# Refining an antibody Fv against a phosphopantetheine-binding protein

The target is a phosphopantetheine-binding protein from Alphaproteobacteria, possibly a single domain of it. The binder is an antibody Fv, with its heavy chain (HC) and light chain (LC) each numbered sequentially. All structures and outcomes here are computed, not measured.

Target sequence: MSAVTADDVRAVLAEFLNATHGDGAYSPADLADDCDLLLSGMIDSLGMLSLVETLQQRFGEELDFEELDPEDMTVVGPLASFVVERVAG

Starting design: VH: EVQLVQSGAEVKKPGSSVKVSCKASGGTFSNYVYSWVRQAPGQGLEWMGGYGSIRGTANYAQKFQGRVTITADESTSTAYMELSSLRSEDTAVYYCARDEHPANVGVVLWLFQFEYWGQGTLVTVSS VL: DIQMTQSPSSLSASVGDRVTITCRASQSISVFLNWYQQKPGKAPKLLIYDANFLSSGVPSRFSGSGSGTDFTLTISSLQPEDFATYYCQQDYFASATFGQGTKLEIK

A model of the two together, with the target as the first chain:
């Protein structure tokens, strides 16, 4: 089983955003580490909850996002790092 | 179509308790957080607390901690708010309210984007 | 609890005016701020969620902006049906707090 990378997480984020907006406008390269998904207006709070569910489905239902600071949860870099760290063990 | 229908108006004496019901229809009852918001005559809105079946817990505003209990009965799709040790300043309209979003146990965010409101229940506390 | 402070407490305006109402949080709440309209004898109506998203069926003359601690509700061209009381409300950390309200009256 291959290790999960931050770019793997970014790919899921881009896929989620494209499905949400229905236009294919996002690539993993467009999602810089300092990008805030809520402040940028890319998603709303419902979208953030759906994104958390998507990440749990793709990377493990045991991911506990209560361990992540609320300010970091919406930011691509910290969010991706959190997922990578928890999947790696 | 989401509807929240509350129990009727109540007149209570100081020191007693009141229990207001809120029957929900539309969607799966247990997927949502149900909140209680009150409004004294001529005053603003006050969130009292919320309860969600998925989380199995309630969060209460500090002002009401120890006096309010918010519960639910999934079998009747009904949320309840009980306020004890009533005082005259508890005279208010009590609303139940719900958002569109299912509760998420993996996130500390309780979404309180009150899209749906009950009709309100007037509770009058007088001697 | 997070405190929410609205300004002004009340204002008078005419149909067609641009109106701005502000809300300040006692600590950063990111974009977790909602706006409600309430008319006498009625339950509040959700207008804006997550600082700047319009709730379903809300006219585009309403807009929201801000993040962190300072937030604004704007009505670009006031209509007769917009005379009401407006509340901001945070939902950041497992709680909700309303501002004290802003009463918008016809001049």
């Amino acid at each position: 089983m291959s290790a999960v990378t931050a770019d793997d997480v970014r790919a899921v984020l881009a896929e989620f955003l494209n499905a949400t907006h229905g236009d294919g406008a996002y690539s993993p390269a467009d999602l810089a580490d300092d990008c805030d998904l809520l402040l940028s207006g890319m998603i709303d709070s419902l979208g953030m909850l759906s994104l958390v569910e998507t990440l749990q489905q793709r990377f493990g239902e045991e991911l506990d996002f209560e361990e992540l600071d609320p300010e970091d949860m919406t930011v691509v870099g910290p969010l991706a790092s959190f997922v990578v760290e928890r999947v790696a063990g | 179509e989401v509807q929240l229908v509350q129990s009727g108006a109540e007149v209570k004496k100081p020191g007693s308790s009141v229990k207001v019901s809120c029957k929900a229809s539309g969607g799966t009852f247990s997927n949502y957080v149900y909140s209680w918001v009150r409004q004294a005559p001529g005053q603003g809105l006050e969130w009292m607390g919320g309860y969600g079946s998925i989380r199995g817990t309630a969060n209460y505003a500090q002002k009401f901690q120890g006096r309010v209990t918010i519960t639910a009965d999934e079998s009747t799709s009904t949320a309840y708010m009980e306020l004890s040790s009533l005082r005259s300043e508890d005279t208010a309209v009590y609303y139940c309210a719900r958002d569109e979003h299912p509760a998420n146990v993996g996130v500390v965010l309780w979404l309180f984007q009150f899209e749906y409101w009950g009709q309100g229940t007037l509770v009058t506390v007088s001697s | 609890d997070i405190q929410m402070t609205q300004s002004p407490s009340s204002l008078s305006a005419s149909v067609g005016d641009r109106v701005t109402i502000t809300c300040r949080a006692s600590q950063s709440i990111s974009v977790f701020l909602n706006w409600y309209q309430q008319k006498p004898g009625k339950a509040p109506k959700l207008l804006i969620y997550d600082a700047n998203f319009l709730s379903s069926g809300v006219p585009s003359r309403f807009s929201g902006s801000g993040s962190g601690t300072d937030f604004t509700l704007t009505i670009s061209s006031l209509q007769p049906e917009d005379f009401a009381t407006y509340y901001c409300q945070q939902d950041y950390f497992a709680s909700a707090t309303f501002g004290q309200g802003t009463k918008l009256e016809i001049k």

The starting design lays CDR-H3 across a largely hydrophobic surface. HC H101 meets target L46, HC N104, V107 and L111 gather around target L49, and HC V108 and L109 reach target E66 and M73. HC Q113 and LC D50 hydrogen-bond to target S45. LC Y49 and F53 lie against target D44, LC V31 and F32 cover target L38, and LC Y92 touches target P70.

Each trial modifies the working design, the best so far, and is compared with it.

## Trial 1

HC H101->D and HC L111->V, both in CDR-H3, together are predicted to weaken binding. The histidine rests against target L46, and the leucine against S45 and L49, but the variant cannot be placed with confidence. A charge beside a leucine and a shorter hydrophobic side chain are both plausible liabilities. Neither is kept.

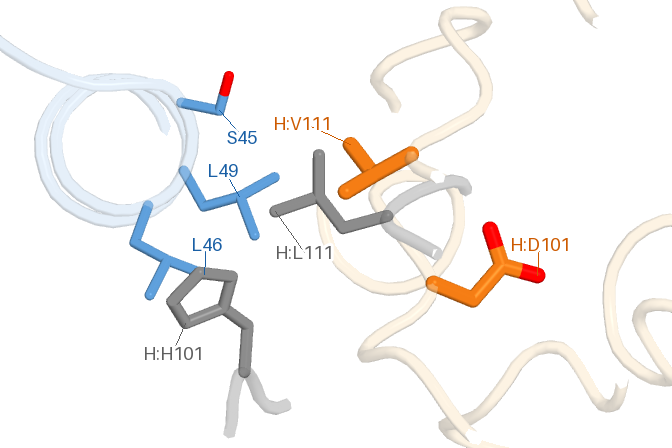
HC H101->D and L111->V near target S45, L46 and L49, with old side chains gray, new ones orange and target residues blue. Here and below, any dashes link polar atoms that lie close in one sampled model; the text counts only contacts that most of the models share.

## Trial 2

With LC V31->K in CDR-L1, predicted affinity decreases. Valine sits against target L38 and L39, while the lysine variant has no reliable pose. Those leucines probably offer little to a charged amino group, and valine stays.

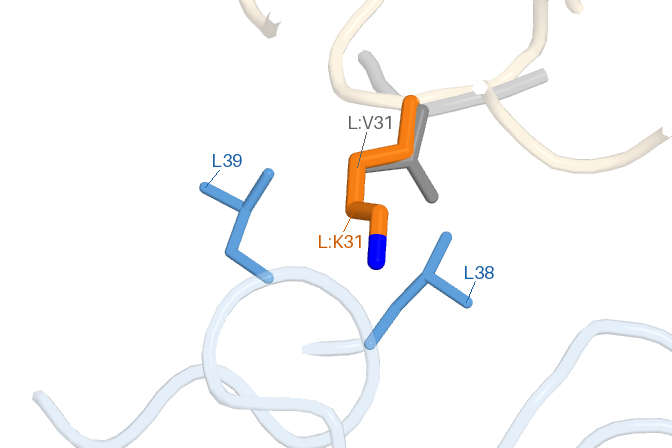
LC V31->K beside target L38 and L39.

## Trial 3

The framework substitution LC Y49->R is predicted to destabilize the complex. Tyrosine lies against target D44 and hydrogen-bonds to it. Arginine could in principle pair with that aspartate, but no dependable pose emerges, so a complementary charge alone seems insufficient here. Tyrosine is retained.

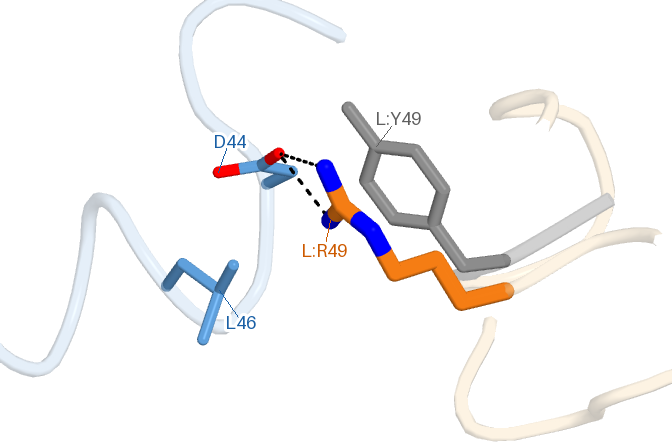
LC Y49->R with target D44 and L46.

## Trial 4

With HC G106->P in CDR-H3, the modelled interface improves. Glycine's backbone hydrogen bond to target F65 gives way to proline resting against E66, and the pose shifts. HC H101 gains a hydrogen bond to target S45 and, along with HC P102, reaches target L49. HC N104 leaves target L49, and LC Y49 leaves target D44.

Proline restricts the backbone, which may hold this long loop in a useful shape. The substitution enters the working design.

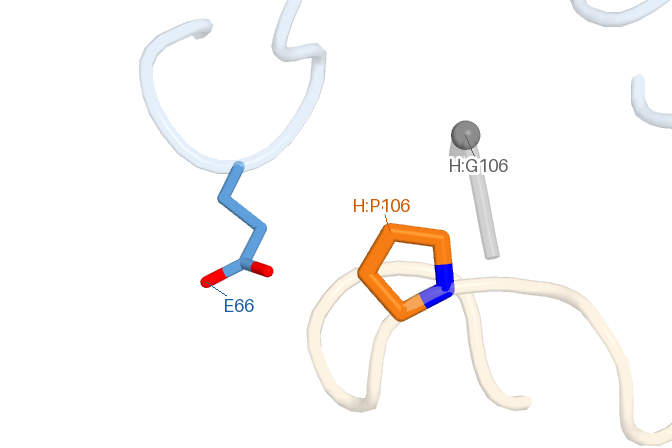
HC G106->P beside target E66, with the old binder laid onto the new pose.

## Trial 5

Combining HC L111->I, LC F32->Q and LC D50->T makes predicted affinity decrease sharply. In the working design, HC L111 touches target S45 and L49, LC F32 covers target L38 and M48, and LC D50 in CDR-L2 hydrogen-bonds to the side chain and backbone of target S45. The variant's placement is uncertain. Altered leucine shape, a lost aromatic ring or disrupted hydrogen bonds could each contribute, and all are set aside.

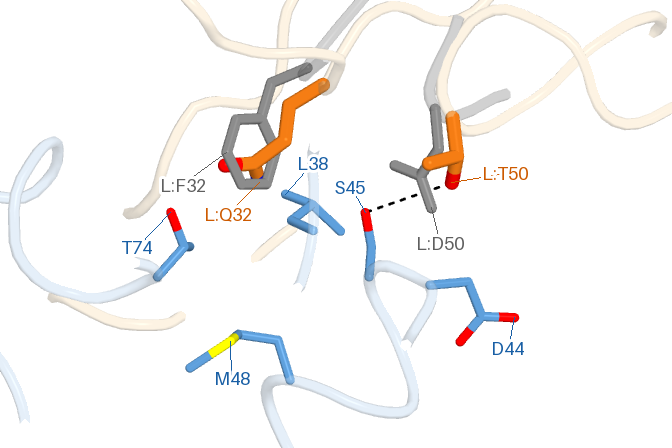
LC D50->T and F32->Q among target L38, D44, S45 and M48.

## Trial 6

HC L111->A alone is predicted to weaken binding greatly. Leucine reaches target S45 and L49, whereas alanine leaves the complex without a credible pose. This isolates the position: its hydrophobic bulk appears to be an anchor, so leucine remains.

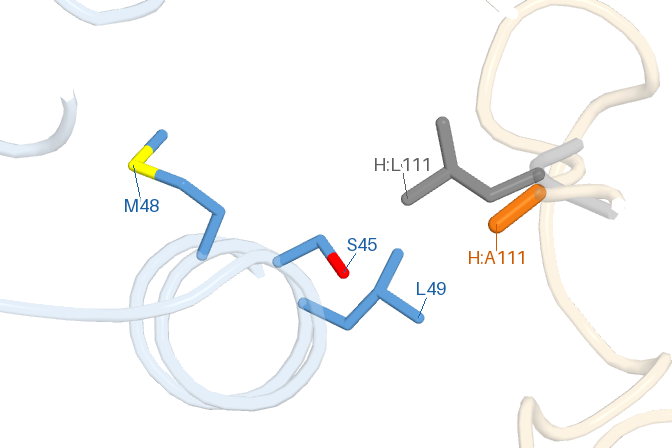
HC L111->A near target S45, M48 and L49.

## Trial 7

Under LC S30->W, D50->N and Y92->L, the modelled interface deteriorates severely. The original serine only grazes target L38 and L39, the aspartate bonds to S45, and the tyrosine meets P70. No trustworthy pose remains. Asparagine would remove the like-charge clash with target D44, but it is also a weaker hydrogen-bond acceptor, and tryptophan may crowd the edge. The effects cannot be separated, and none is adopted.

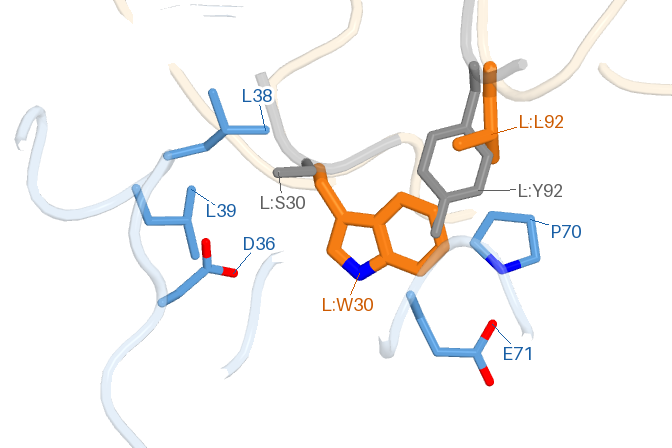
LC S30->W and Y92->L near target D36, L38, L39, P70 and E71, with the variant laid onto the earlier design's pose.

## Trial 8

HC H101->N, HC L111->I and LC D50->I are together predicted to destabilize the complex markedly. All the replaced residues contact target S45, and the histidine also lies against L46 and L49. The variant has no well-defined pose. Isoleucine cannot reproduce the aspartate's hydrogen bonds, though the HC substitutions may matter as much. The working design stands.

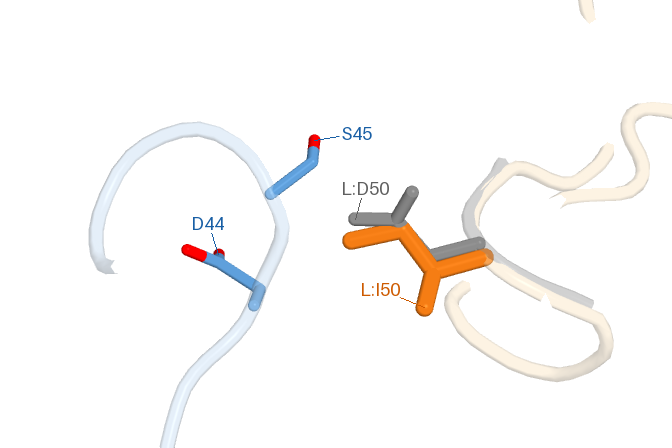
LC D50->I by target D44 and S45, with the variant laid onto the earlier design's pose.

## Trial 9

Predicted affinity decreases with HC H101->P and HC V108->P. The pose shifts, and HC P108 adds target F65 to valine's contact with E66. HC P101, however, merely brushes target L46, losing histidine's hydrogen bond to S45 and its contact with L49.

Elsewhere, HC V107 gains target V52 and LC Y49 regains D44, while HC P102 loses target L49, and LC F32 and F93 lose M48. The losses apparently outweigh the gains, and both prolines are dropped.

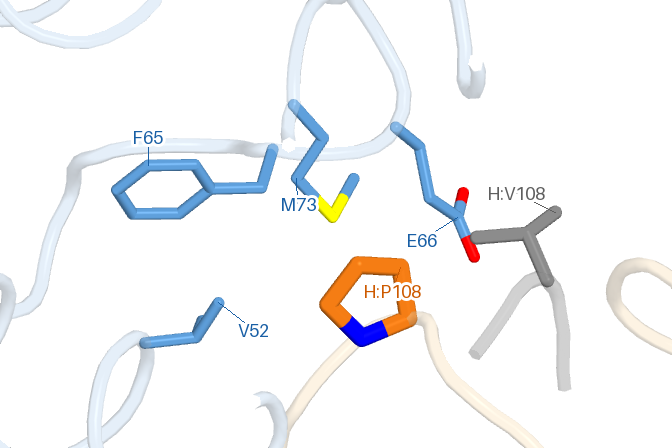
HC V108->P among target V52, F65, E66 and M73, with the old binder laid onto the new pose.

## Trial 10

HC V108->T leaves predicted affinity about the same. Threonine has only a faint contact with target E66, where valine sits closely, and LC Y92 and F93 lose target P70 and M73, respectively. The position seems to tolerate a polar side chain of similar shape, but without a gain, valine stays.

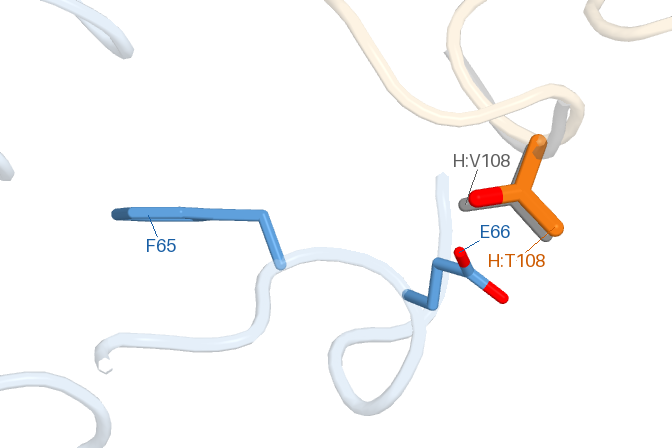
HC V108->T next to target F65 and E66.

## Trial 11

LC F93->V in CDR-L3 is predicted to weaken binding. Phenylalanine spans target M48, P70 and M73, whereas valine reaches only P70. LC F32 also loses target M48, and HC H101 loses target L46 and its hydrogen bond to S45. A broad ring probably suits the flexible methionines better, and it is retained.

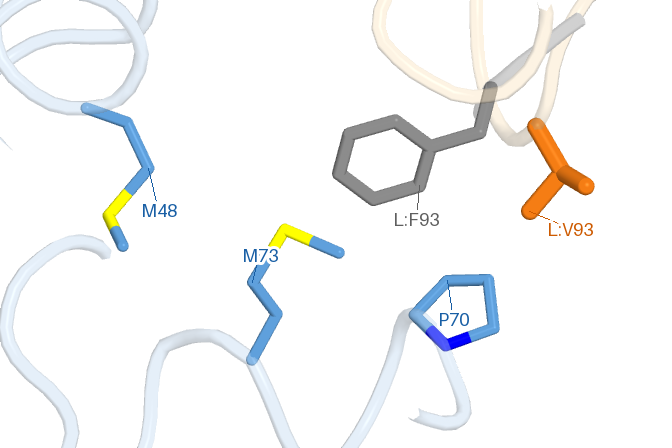
LC F93->V with target M48, P70 and M73.

## Trial 12

After HC E100->D in CDR-H3, the modelled interface is essentially unchanged. Either acid hardly reaches target L46, so shortening the side chain likely has little to disturb. Glutamate is kept.

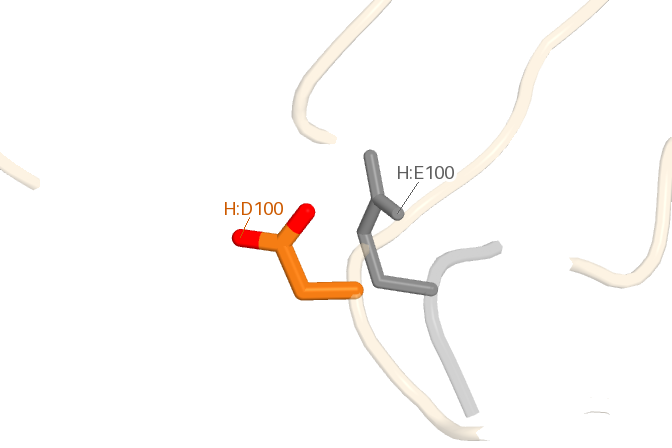
HC E100->D, with no target residue close enough to be drawn.

## Trial 13

HC L109->D in CDR-H3 is predicted to destabilize the complex severely. Leucine lies against target M73, and the aspartate variant cannot be positioned reliably. Burying a carboxylate on a hydrophobic surface would strip away its water without supplying a partner, a likely reason for the result. Leucine remains.

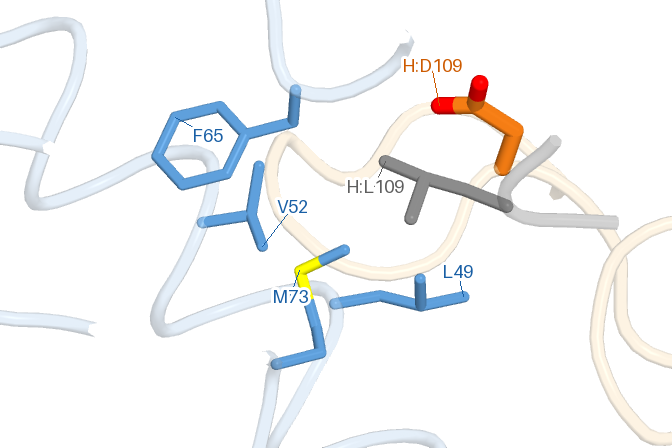
HC L109->D among target L49, V52, F65 and M73, with the variant laid onto the earlier design's pose.

## Trial 14

With LC S30->N and LC F53->R, predicted affinity increases. Where serine only skims target L38 and L39, asparagine hydrogen-bonds to D36. Arginine in CDR-L2 keeps phenylalanine's contact with target D44 and brings an opposite charge, though no salt bridge appears. HC H101 loses its hydrogen bond to target S45, and HC P102 its contact with L49.

Both new side chains plausibly suit this acidic rim, but neither can be credited alone. Both are carried forward.

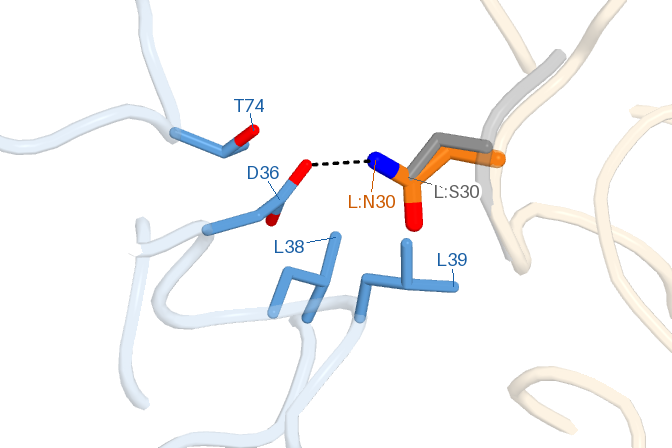
LC S30->N near target D36, L38 and L39.

## Trial 15

Pairing HC V108->P with LC F93->R leaves predicted binding roughly level. Proline extends valine's contact with target E66 to F65, P70 and M73. Arginine trades phenylalanine's contact with target P70 for salt bridges to D69 and E71. HC V107, HC L109 and LC V31 also gain target V52, M48 and L39, respectively.

These richer contacts do not explain the flat outcome, and the pair is not adopted.

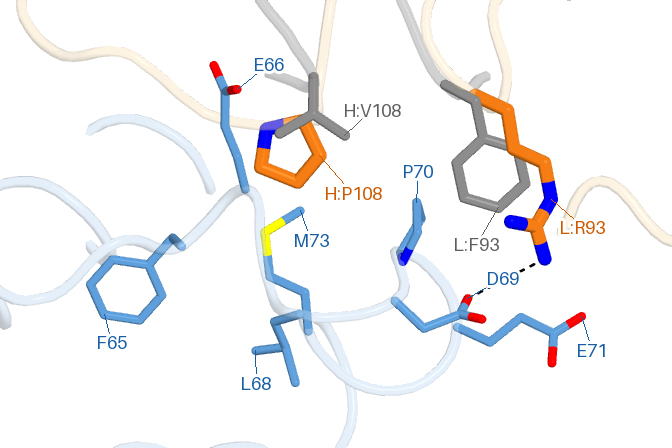
HC V108->P and LC F93->R among target F65, E66, D69, P70, E71 and M73.

## Trial 16

HC N104->K, LC S95->T and LC A96->V are together predicted to strengthen binding. In CDR-H3, asparagine has no steady target contact, while the longer, positive lysine forms a salt bridge with target E53. The CDR-L3 positions make no lasting contact before or after, and LC V31 gains target L39.

The salt bridge is the most visible explanation, although the LC substitutions could help by shaping their loop. All join the working design.

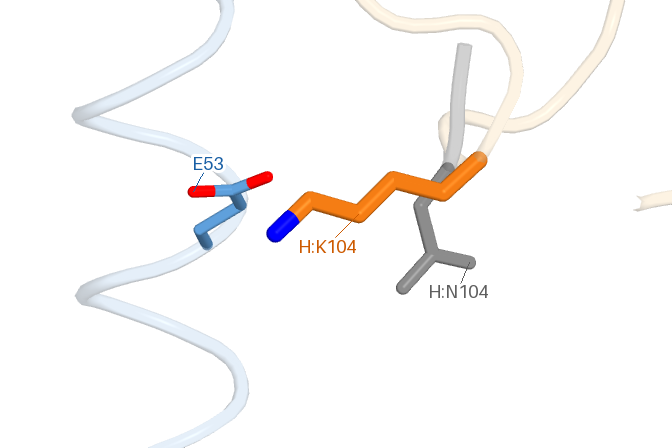
HC N104->K with target E53.

## Trial 17

With LC F93->R on its own, the modelled interface deteriorates. Phenylalanine touches target P70 and M73, but arginine keeps only P70, and the salt bridges of trial 15 do not appear. As with valine, giving up the ring seems costly, perhaps offset in trial 15 by the added contacts. Phenylalanine stays.

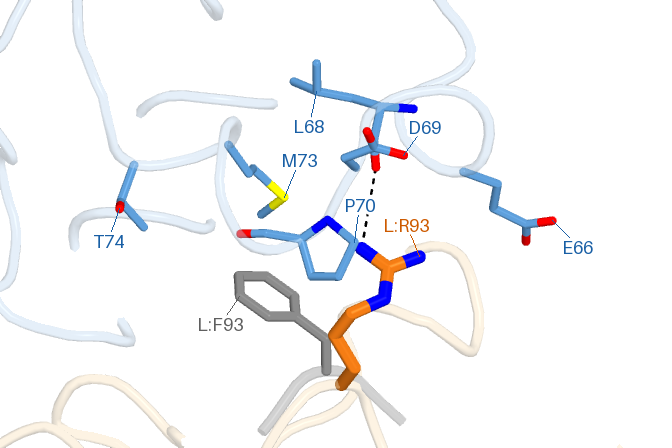
LC F93->R near target D69, P70 and M73.

## The final design

The best design overall comes from trial 16 and carries HC N104->K and G106->P, with LC S30->N, F53->R, S95->T and A96->V. Its predicted binding is far better than the starting design's, and its interface is modelled with moderate confidence.

Final design: VH: EVQLVQSGAEVKKPGSSVKVSCKASGGTFSNYVYSWVRQAPGQGLEWMGGYGSIRGTANYAQKFQGRVTITADESTSTAYMELSSLRSEDTAVYYCARDEHPAKVPVVLWLFQFEYWGQGTLVTVSS VL: DIQMTQSPSSLSASVGDRVTITCRASQSINVFLNWYQQKPGKAPKLLIYDANRLSSGVPSRFSGSGSGTDFTLTISSLQPEDFATYYCQQDYFATVTFGQGTKLEIK

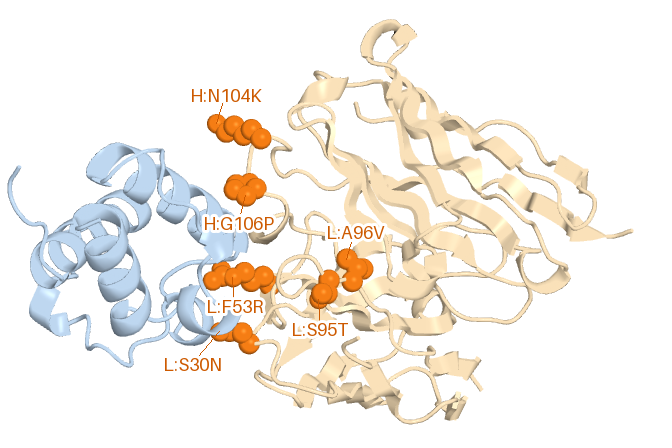
The whole final complex, with the target pale blue, the binder pale orange and side chains that differ from the start as orange spheres.

## What this target wants from a binder

The predictions favor hydrophobic cover for the helical surface: leucine at HC 111 against target S45 and L49, leucine at HC 109 against target L49, V52 and M73, and an aromatic ring at LC 93 over target P70 and M73. LC V31 and F32 cover target L38, and proline is favored over glycine at HC 106, beside target E66.

Around target S45, the favored designs keep hydrogen bonds from LC D50 and HC Q113, with HC H101 nearby on target L46 and L49. This evidence is less direct, since LC D50 and HC H101 change only in combinations and HC Q113 is untested.

At the acidic rim, the predictions favor combinations that place hydrogen-bond donors or positive charges within reach: HC K104 at target E53, LC N30 at target D36 and LC R53 at target D44. They argue against shrinking HC L111 or LC F93, putting aspartate at HC 109 or lysine at LC 31, and adding arginine at LC 49 or, by itself, at LC 93 simply because acids are near.